# Side-chain swaps in a minibinder for MobC

The target is the relaxasome subunit MobC from Eubacteriales, possibly a single domain of it: MAAKTYEERIADLQKKQSQLKARENALKKKQAADEAKKRSHRLIELGAIIESVLGRSTTEEDKPKLLNFLKKQETNGHYFTRAMNAEAVSNPNPERWEQ

The starting design is a 79-residue helical minibinder: MSEAERELRRLAEAVREIRELAESQGSEEARRLYLAGHLLLTMLRFAEEDGAPPEEIISTARRIRRVLRRAIRRLRRAA

Backbone model:
Amino acid sequence: MAAKTYEERIADLQKKQSQLKARENALKKKQAADEAKKRSHRLIELGAIIESVLGRSTTEEDKPKLLNFLKKQETNGHYFTRAMNAEAVSNPNPERWEQ
Amino acid sequence: MSEAERELRRLAEAVREIRELAESQGSEEARRLYLAGHLLLTMLRFAEEDGAPPEEIISTARRIRRVLRRAIRRLRRAA
């Protein structure tokens, strides 16, 4: 069989490049879908945490109440941000307090 | 010891108890209450350190503790 021309070699490379780009785009789409699922689960768990503290199901009116509460903590001294950054969240032991 | 410090200690006791229930029962509700209770306790500790009004510390700590105590009793009865 005759060897490929330079034009055929270039076309083969362009086809391969197009195929690799399609694979890359498919993987990016899959990655984005997986990250969206993970984010949705985290948001649901955060909501369940809030409902546990309230002792009831939340309603739409709770959204601005929660926002205003968090804004107040940040205005007063960044208490929410400081607490979220503290390592003690992952270590539940009461410090030196009795019982 | 101030009344605010006393109330924070009582809250810490309730947070520890709900943590122990989460560990012993594997209860997701107890785990969620522990995470939230610990965060709120930590927020109150920072507020106290910064000189927040003791009355606000006390009332908030009592409200959170009431929620935790109610849940502790319910979860222990369910076990």

The site is mostly helical. The binder's second helix runs from the target's Glu45, Ile49, Ser52 and Val53 to a patch around Phe69, Tyr79, Phe80, Arg82 and Ala83, and also meets Val89 and Pro92 in a target loop. Every structure here is modelled, and every verdict on binding is a prediction drawn from that model, not a measurement. Each candidate is compared with the parent, the best design so far, and all swaps are in the binder.

1. What happens when Arg9→Ser in the first helix joins Arg32→Ile and Ala36→His in the second? Prediction: the candidate ranks far worse, with no reliable binding mode. In the parent, Arg32 forms a salt bridge with the target's Glu45, which isoleucine cannot make. Ala36 grazes the target's Ile49 and Val53, where histidine may be too bulky, while Arg9 has no lasting contact. The three effects cannot be separated.

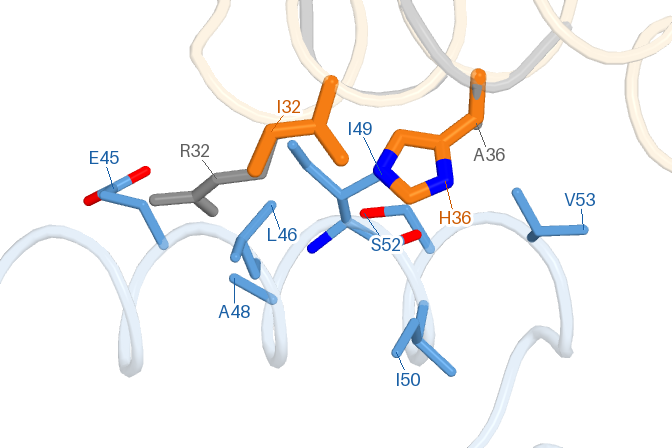
Arg32→Ile and Ala36→His, laid onto the parent's pose near the target's Glu45, Ile49 and Val53, with old side chains gray, new ones orange and target residues blue. The close-ups each come from a single predicted structure, whose polar contacts are dashed; some don't hold up in repeat predictions, and the text doesn't count them.

2. How does the design respond to Arg16→Met, Leu33→Arg and Arg45→Lys? Prediction: the calculation disfavors the trio and cannot place the binder with confidence. Of these positions, only Leu33 steadily touches the target, at Ser52 and Val53. Putting a charge against that valine is a plausible cause, though the swap is not tested alone.

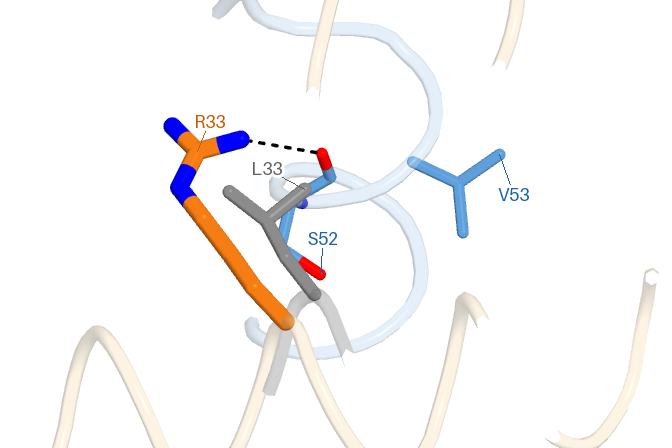
Leu33→Arg beside the target's Ser52 and Val53.

3. What does Ala36→Ser do by itself? Prediction: it ranks about level with the parent. Serine, only a little larger than alanine, settles against the target's Val53. The binder shifts, bringing its Leu40 to Val53 too, while its Tyr34 and His38 leave the target's Pro92 and Val89. Gains and losses seem to cancel, and the parent stays.

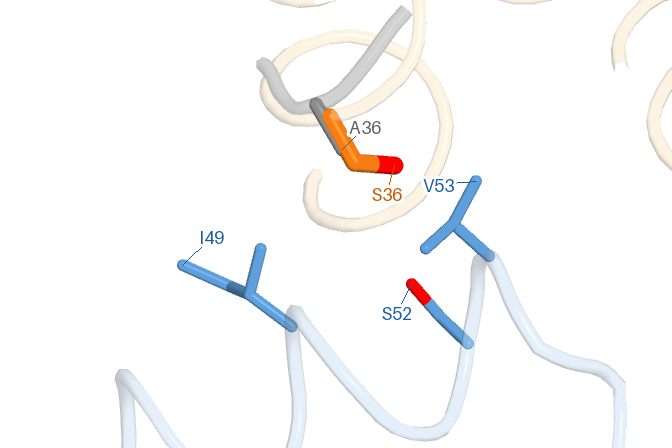
Ala36→Ser with the target's Ile49, Ser52 and Val53.

4. And Arg9→Lys with Ala36→Arg and Phe46→Leu? Prediction: this candidate scores far below the parent, and its placement is uncertain. Phe46 lies across the target's Tyr79, Arg82 and Ala83, a surface leucine would probably cover less fully. Arginine also puts a long, charged chain where Ala36 sits near hydrophobic target residues. Either could contribute, whereas position 9 has no steady contact to lose.

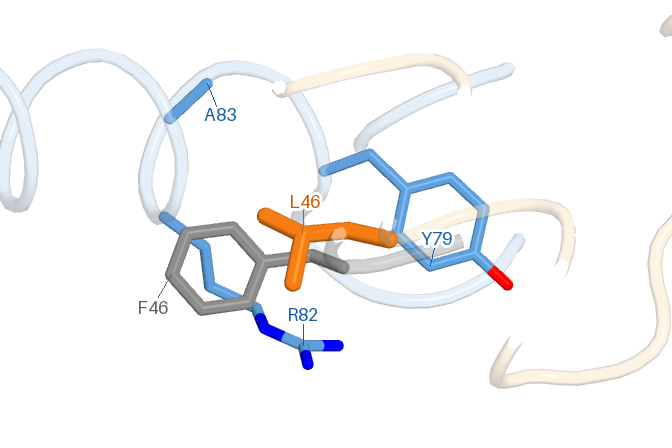
Phe46→Leu next to the target's Tyr79, Arg82 and Ala83.

5. Does Leu35→Tyr, in the second helix, make a difference? Prediction: predicted affinity is essentially unchanged. Leucine only brushes the target's Ile49 and Val89, and tyrosine is similarly loose against Ile49, Asn91 and Trp97. The binder's Glu23 picks up a contact with Trp97, but the larger ring finds no snug fit, and the swap is not kept.

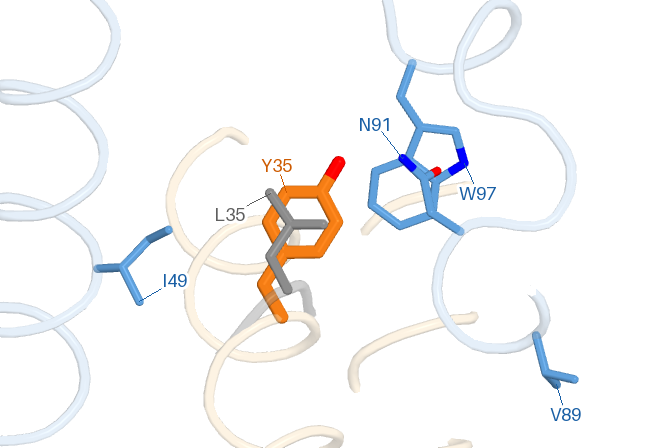
Leu35→Tyr among the target's Ile49, Val89, Asn91 and Trp97.

6. What comes of Arg32→Met alone? Prediction: the modelled interface deteriorates, leaving no dependable pose. Arginine does two jobs here, resting its chain on the target's Ala48 and Ile49 and pairing its charged tip with Glu45. Methionine can mimic the chain but not the tip. The charge therefore seems to matter, perhaps especially because the binder's negative Glu28 is also close to Glu45.

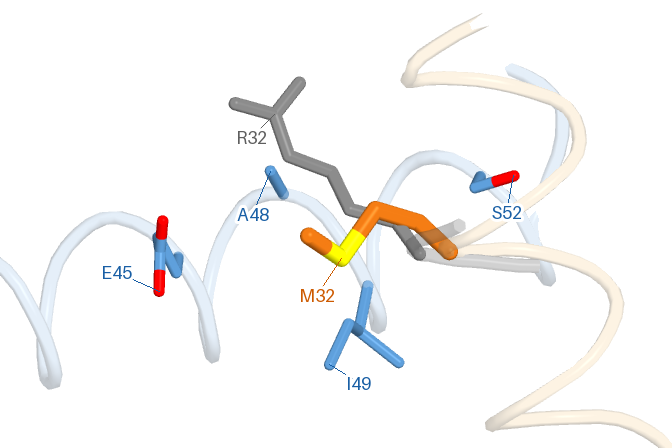
Arg32→Met near the target's Glu45, Ala48 and Ile49.

7. Where do Arg19→Tyr, Tyr34→Val and Met43→Asn lead? Prediction: the design ranks worse, and the model cannot settle on a complex. Met43 nestles among the target's Phe69, Gln73, Tyr79, Phe80 and Ala83, a largely hydrophobic pocket that short, polar asparagine should suit poorly. However, Tyr34 and, more lightly, Arg19 both touch the target's Pro92, so the cost may be shared.

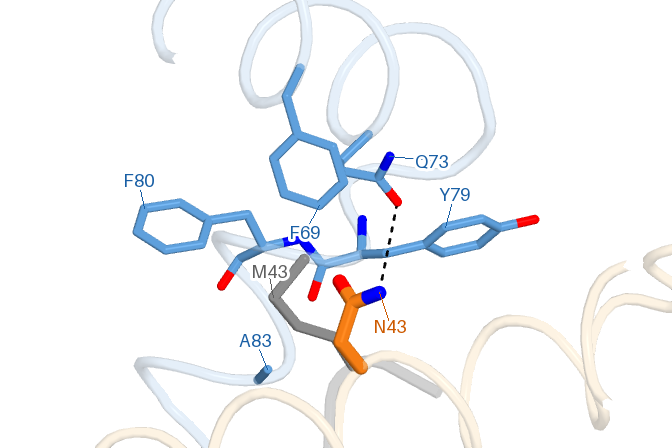
Met43→Asn with the target's Phe69, Gln73, Tyr79, Phe80 and Ala83.

8. How do three aromatic swaps, Leu39→Tyr, Thr42→Trp and Val67→Trp, fare together? Prediction: predicted affinity decreases, and no trustworthy pose emerges. Leu39 already meets the target's Phe80, Ala83 and Met84, Thr42 meets Ala83, and Val67, on the binder's third helix, meets Val53. Large rings may crowd these occupied spots, though no single one can be blamed.

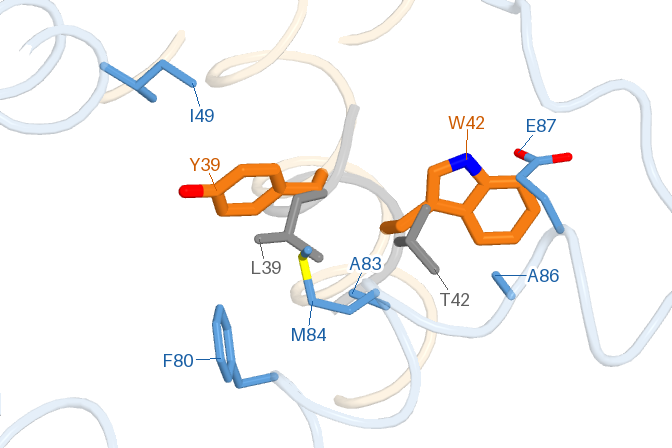
Leu39→Tyr and Thr42→Trp near the target's Phe80, Ala83 and Met84.

9. What is the effect of Ala36→Glu? Prediction: it is strongly disfavored by the calculation, which finds no convincing way to seat the binder. Glutamate brings length and negative charge to a spot beside the target's Ile49 and Val53. Serine is tolerated here, while the histidine and arginine candidates also fall sharply, so lack of room is a likely common explanation.

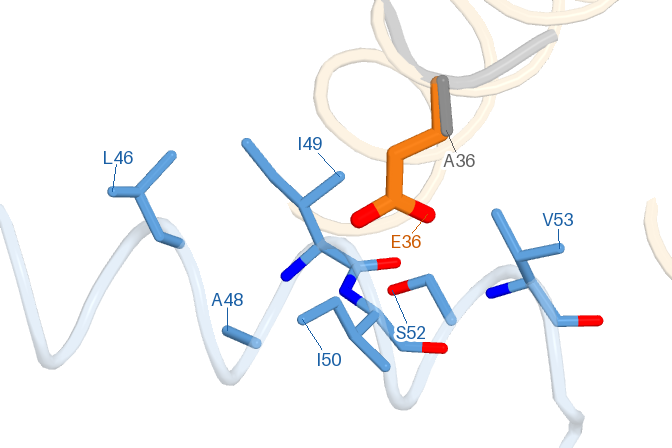
Ala36→Glu laid onto the parent's pose, near the target's Ile49, Ser52 and Val53.

10. How does Phe46→Trp compare with the parent? Prediction: it scores below it, with the binding mode left in doubt. Tryptophan stays aromatic, but its double ring may not fit where phenylalanine meets the target's Tyr79, Arg82 and Ala83. Alongside the less clear-cut leucine result, this suggests that phenylalanine is about the size the surface accepts.

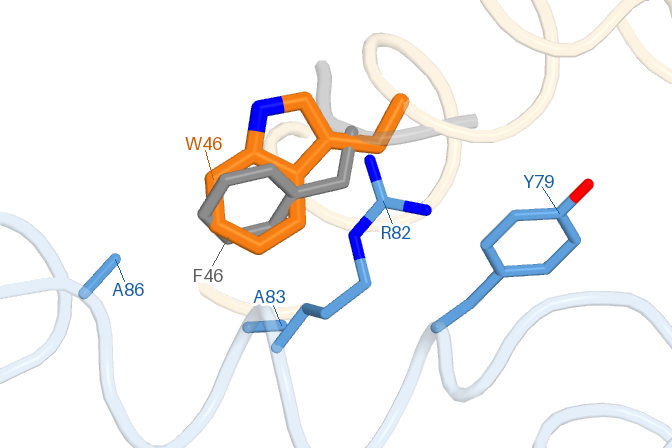
Phe46→Trp beside the target's Tyr79, Arg82 and Ala83.

11. Does Asp50→Glu, near the end of the second helix, change anything? Prediction: the ranking hardly moves. Both acids form a salt bridge with the target's Arg82, and the longer glutamate trades aspartate's packing against Tyr79 for a hydrogen bond to it. Either length appears to serve, and the parent keeps Asp50.

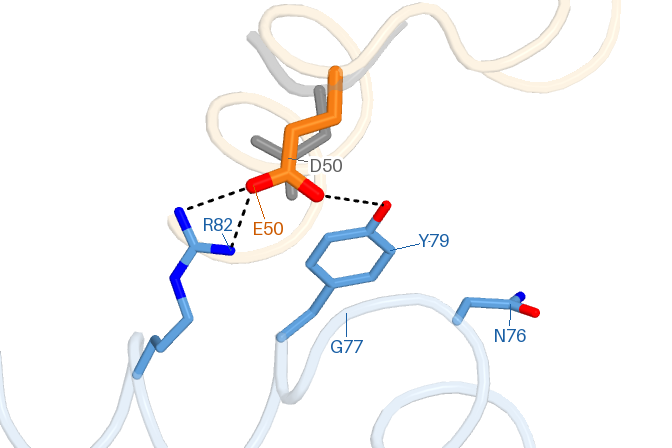
Asp50→Glu with the target's Tyr79 and Arg82.

12. What about Ala52→Gln, in the loop after the second helix? Prediction: predicted affinity increases. Alanine has no steady contact, but glutamine reaches the target's Asn76 and Tyr79, lying against both and hydrogen-bonding to the Asn76 backbone and to Tyr79. The pose shifts, and the binder's Asp50 also gains a hydrogen bond to Tyr79. A longer polar chain seems well suited to this edge, and the candidate becomes the parent.

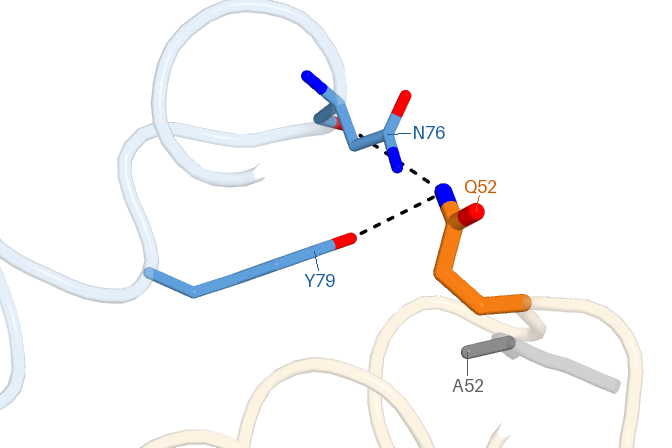
Ala52→Gln next to the target's Asn76 and Tyr79.

13. How does the new parent take Leu33→Tyr and Leu40→Ile? Prediction: the candidate roughly ties with it. Tyr33 keeps leucine's contact with the target's Ser52 but loses Val53, while position 40 moves from Phe69 to Val53. As the binder shifts, its Ala36 meets Ser52 and Val53, and its Val67 trades Val53 for Gly55. The contacts are rearranged without evident benefit, so the pair is dropped.

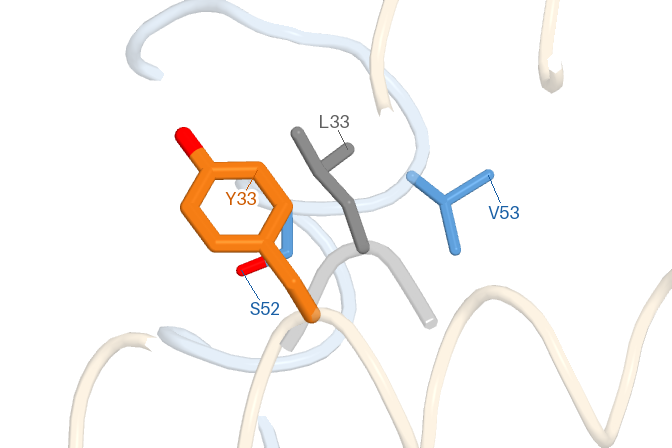
Leu33→Tyr beside the target's Ser52 and Val53.

14. What if Leu40→Ile comes with Ala47→Gln? Prediction: the modelled interface improves. Gln47 retains alanine's contact with the target's Tyr79 and adds a hydrogen bond to Gln73, which the binder's Met43 no longer touches. Ile40 gives up leucine's contact with Phe69 and finds no steady replacement. The new hydrogen bond is the more obvious explanation, but glutamine is not tested alone. Both swaps are carried forward.

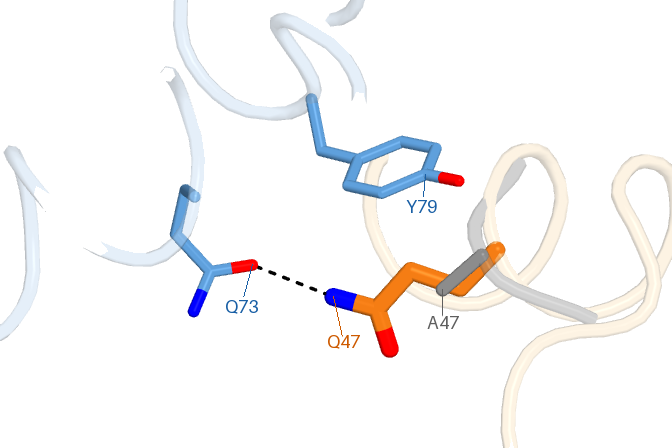
Ala47→Gln with the target's Gln73 and Tyr79.

15. Does Thr42→Lys shift the ranking? Prediction: there is no appreciable change. Lysine preserves threonine's contact with the target's Ala83 and hydrogen-bonds to the backbone at Ala83 and Ala86, where carbonyl oxygens can accept its amino group. Elsewhere, a salt bridge between the binder's Glu56 and the target's Lys72 disappears, possibly offsetting the gain. The parent stands.

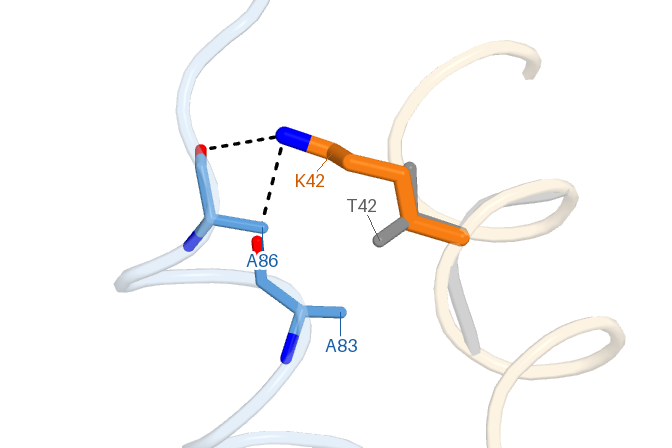
Thr42→Lys near the target's Ala83 and Ala86, with the old binder laid onto the new pose.

16. And Thr42→Lys paired with Arg9→Ala? Prediction: the calculation has no clear preference, so the parent is retained. Lys42 makes the same backbone hydrogen bonds and rests against the target's Val89 as well as Ala83. Position 9 has no steady contact either way. Its apparent indifference suggests that the earlier candidates altering Arg9 suffer from their other swaps.

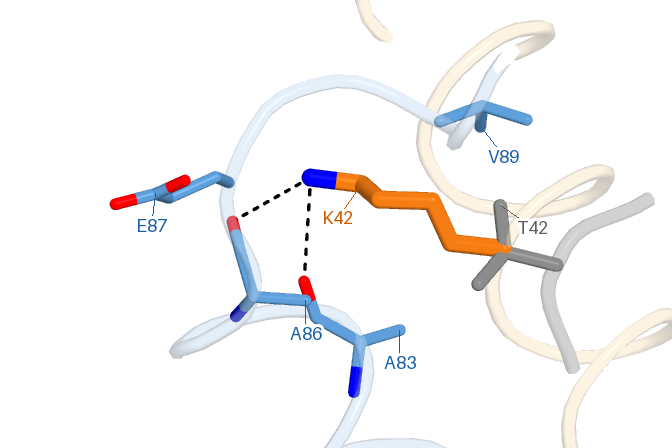
Thr42→Lys with the target's Ala83, Ala86 and Val89.

17. What results from Ala36→Gly, Thr42→Lys and Val67→Ile? Prediction: this candidate scores above the parent and replaces it. Gly36, like alanine, only skims the target's Ile49 and Val53. Lys42 hydrogen-bonds to the backbone of Ala83 and Glu87 and lies against Ala83 and Ala86, while Ile67 reaches Leu54 and Gly55 instead of Val53. The binder's Leu35 now sits firmly on Ile49 and Val89, and its Leu41 meets Trp97, although its Leu33 loses Val53. Since lysine alone is neutral, the gain probably needs one or both of the other swaps, perhaps because glycine lets the helix settle closer.

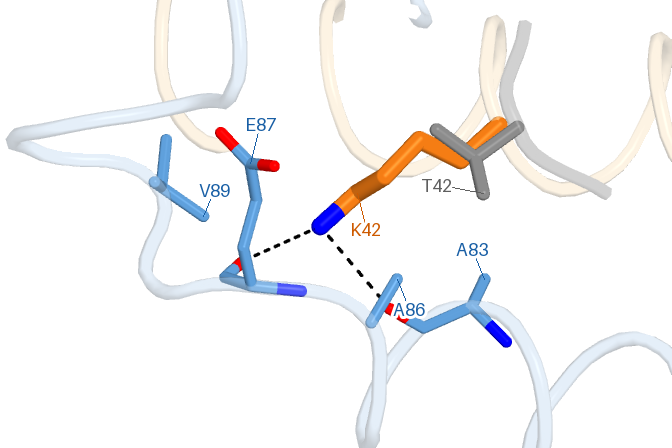
Thr42→Lys among the target's Ala83, Ala86 and Glu87.

18. How do Leu33→Tyr, His38→Asn and Glu48→Leu fare? Prediction: the design ranks about the same, and none of the swaps is kept. Tyr33 touches the target's Ser52 just as leucine does, Asn38 loses histidine's contact with Val89, and position 48 makes no steady contact before or after. The binder's Leu35 also leaves Val89, and its Leu41 leaves Trp97. The contacts do not explain why these losses cost so little.

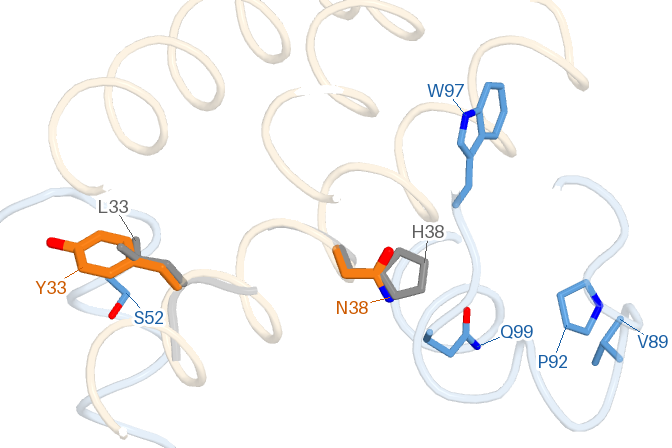
His38→Asn and Leu33→Tyr with the target's Ser52, Val89 and Trp97.

The best design overall is candidate 17, which carries Ala36→Gly, Leu40→Ile, Thr42→Lys, Ala47→Gln, Ala52→Gln and Val67→Ile. It ranks far better than the start, and its interface is predicted with confidence.

Its sequence is: MSEAERELRRLAEAVREIRELAESQGSEEARRLYLGGHLILKMLRFQEEDGQPPEEIISTARRIRRILRRAIRRLRRAA

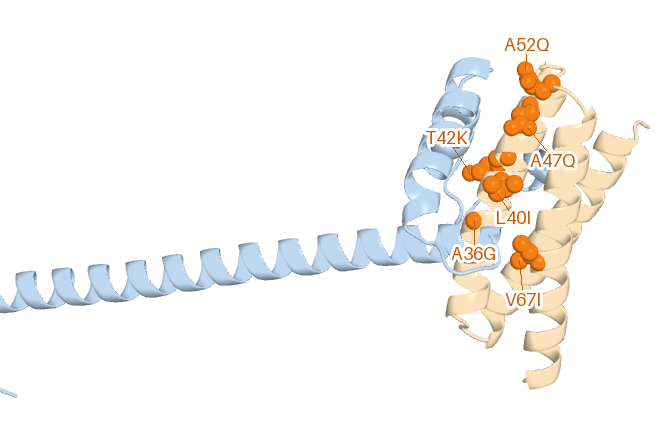
The final complex, with the target pale blue, the binder pale orange and side chains that differ from the start as orange spheres.

What does MobC want from a binder? The predictions favor a helix with a hydrophobic middle and a salt bridge toward each end: the binder's Arg32 with the target's Glu45, and an acid at binder position 50 with the target's Arg82. Between them, the binder's Leu39, Met43 and Phe46 cover the target patch formed by Phe69, Tyr79, Phe80, Ala83 and Met84. Single swaps support keeping Arg32 and Phe46, while the case for Leu39 and Met43 rests on contacts and combined swaps.

Around that core, the calculation favors polar side chains long enough to reach the target's Tyr79 and its neighbours, most clearly the binder's Gln52 and probably Gln47. Binder position 36 does best when small, as glycine, alanine or serine. Lys42 and Ile67 belong to a favored combination, but neither is shown to help alone. The predictions argue against a large or charged residue at binder position 36, removing the positive charge at 32, tryptophan at 46 and, less certainly, several bulky rings added where the surfaces already meet.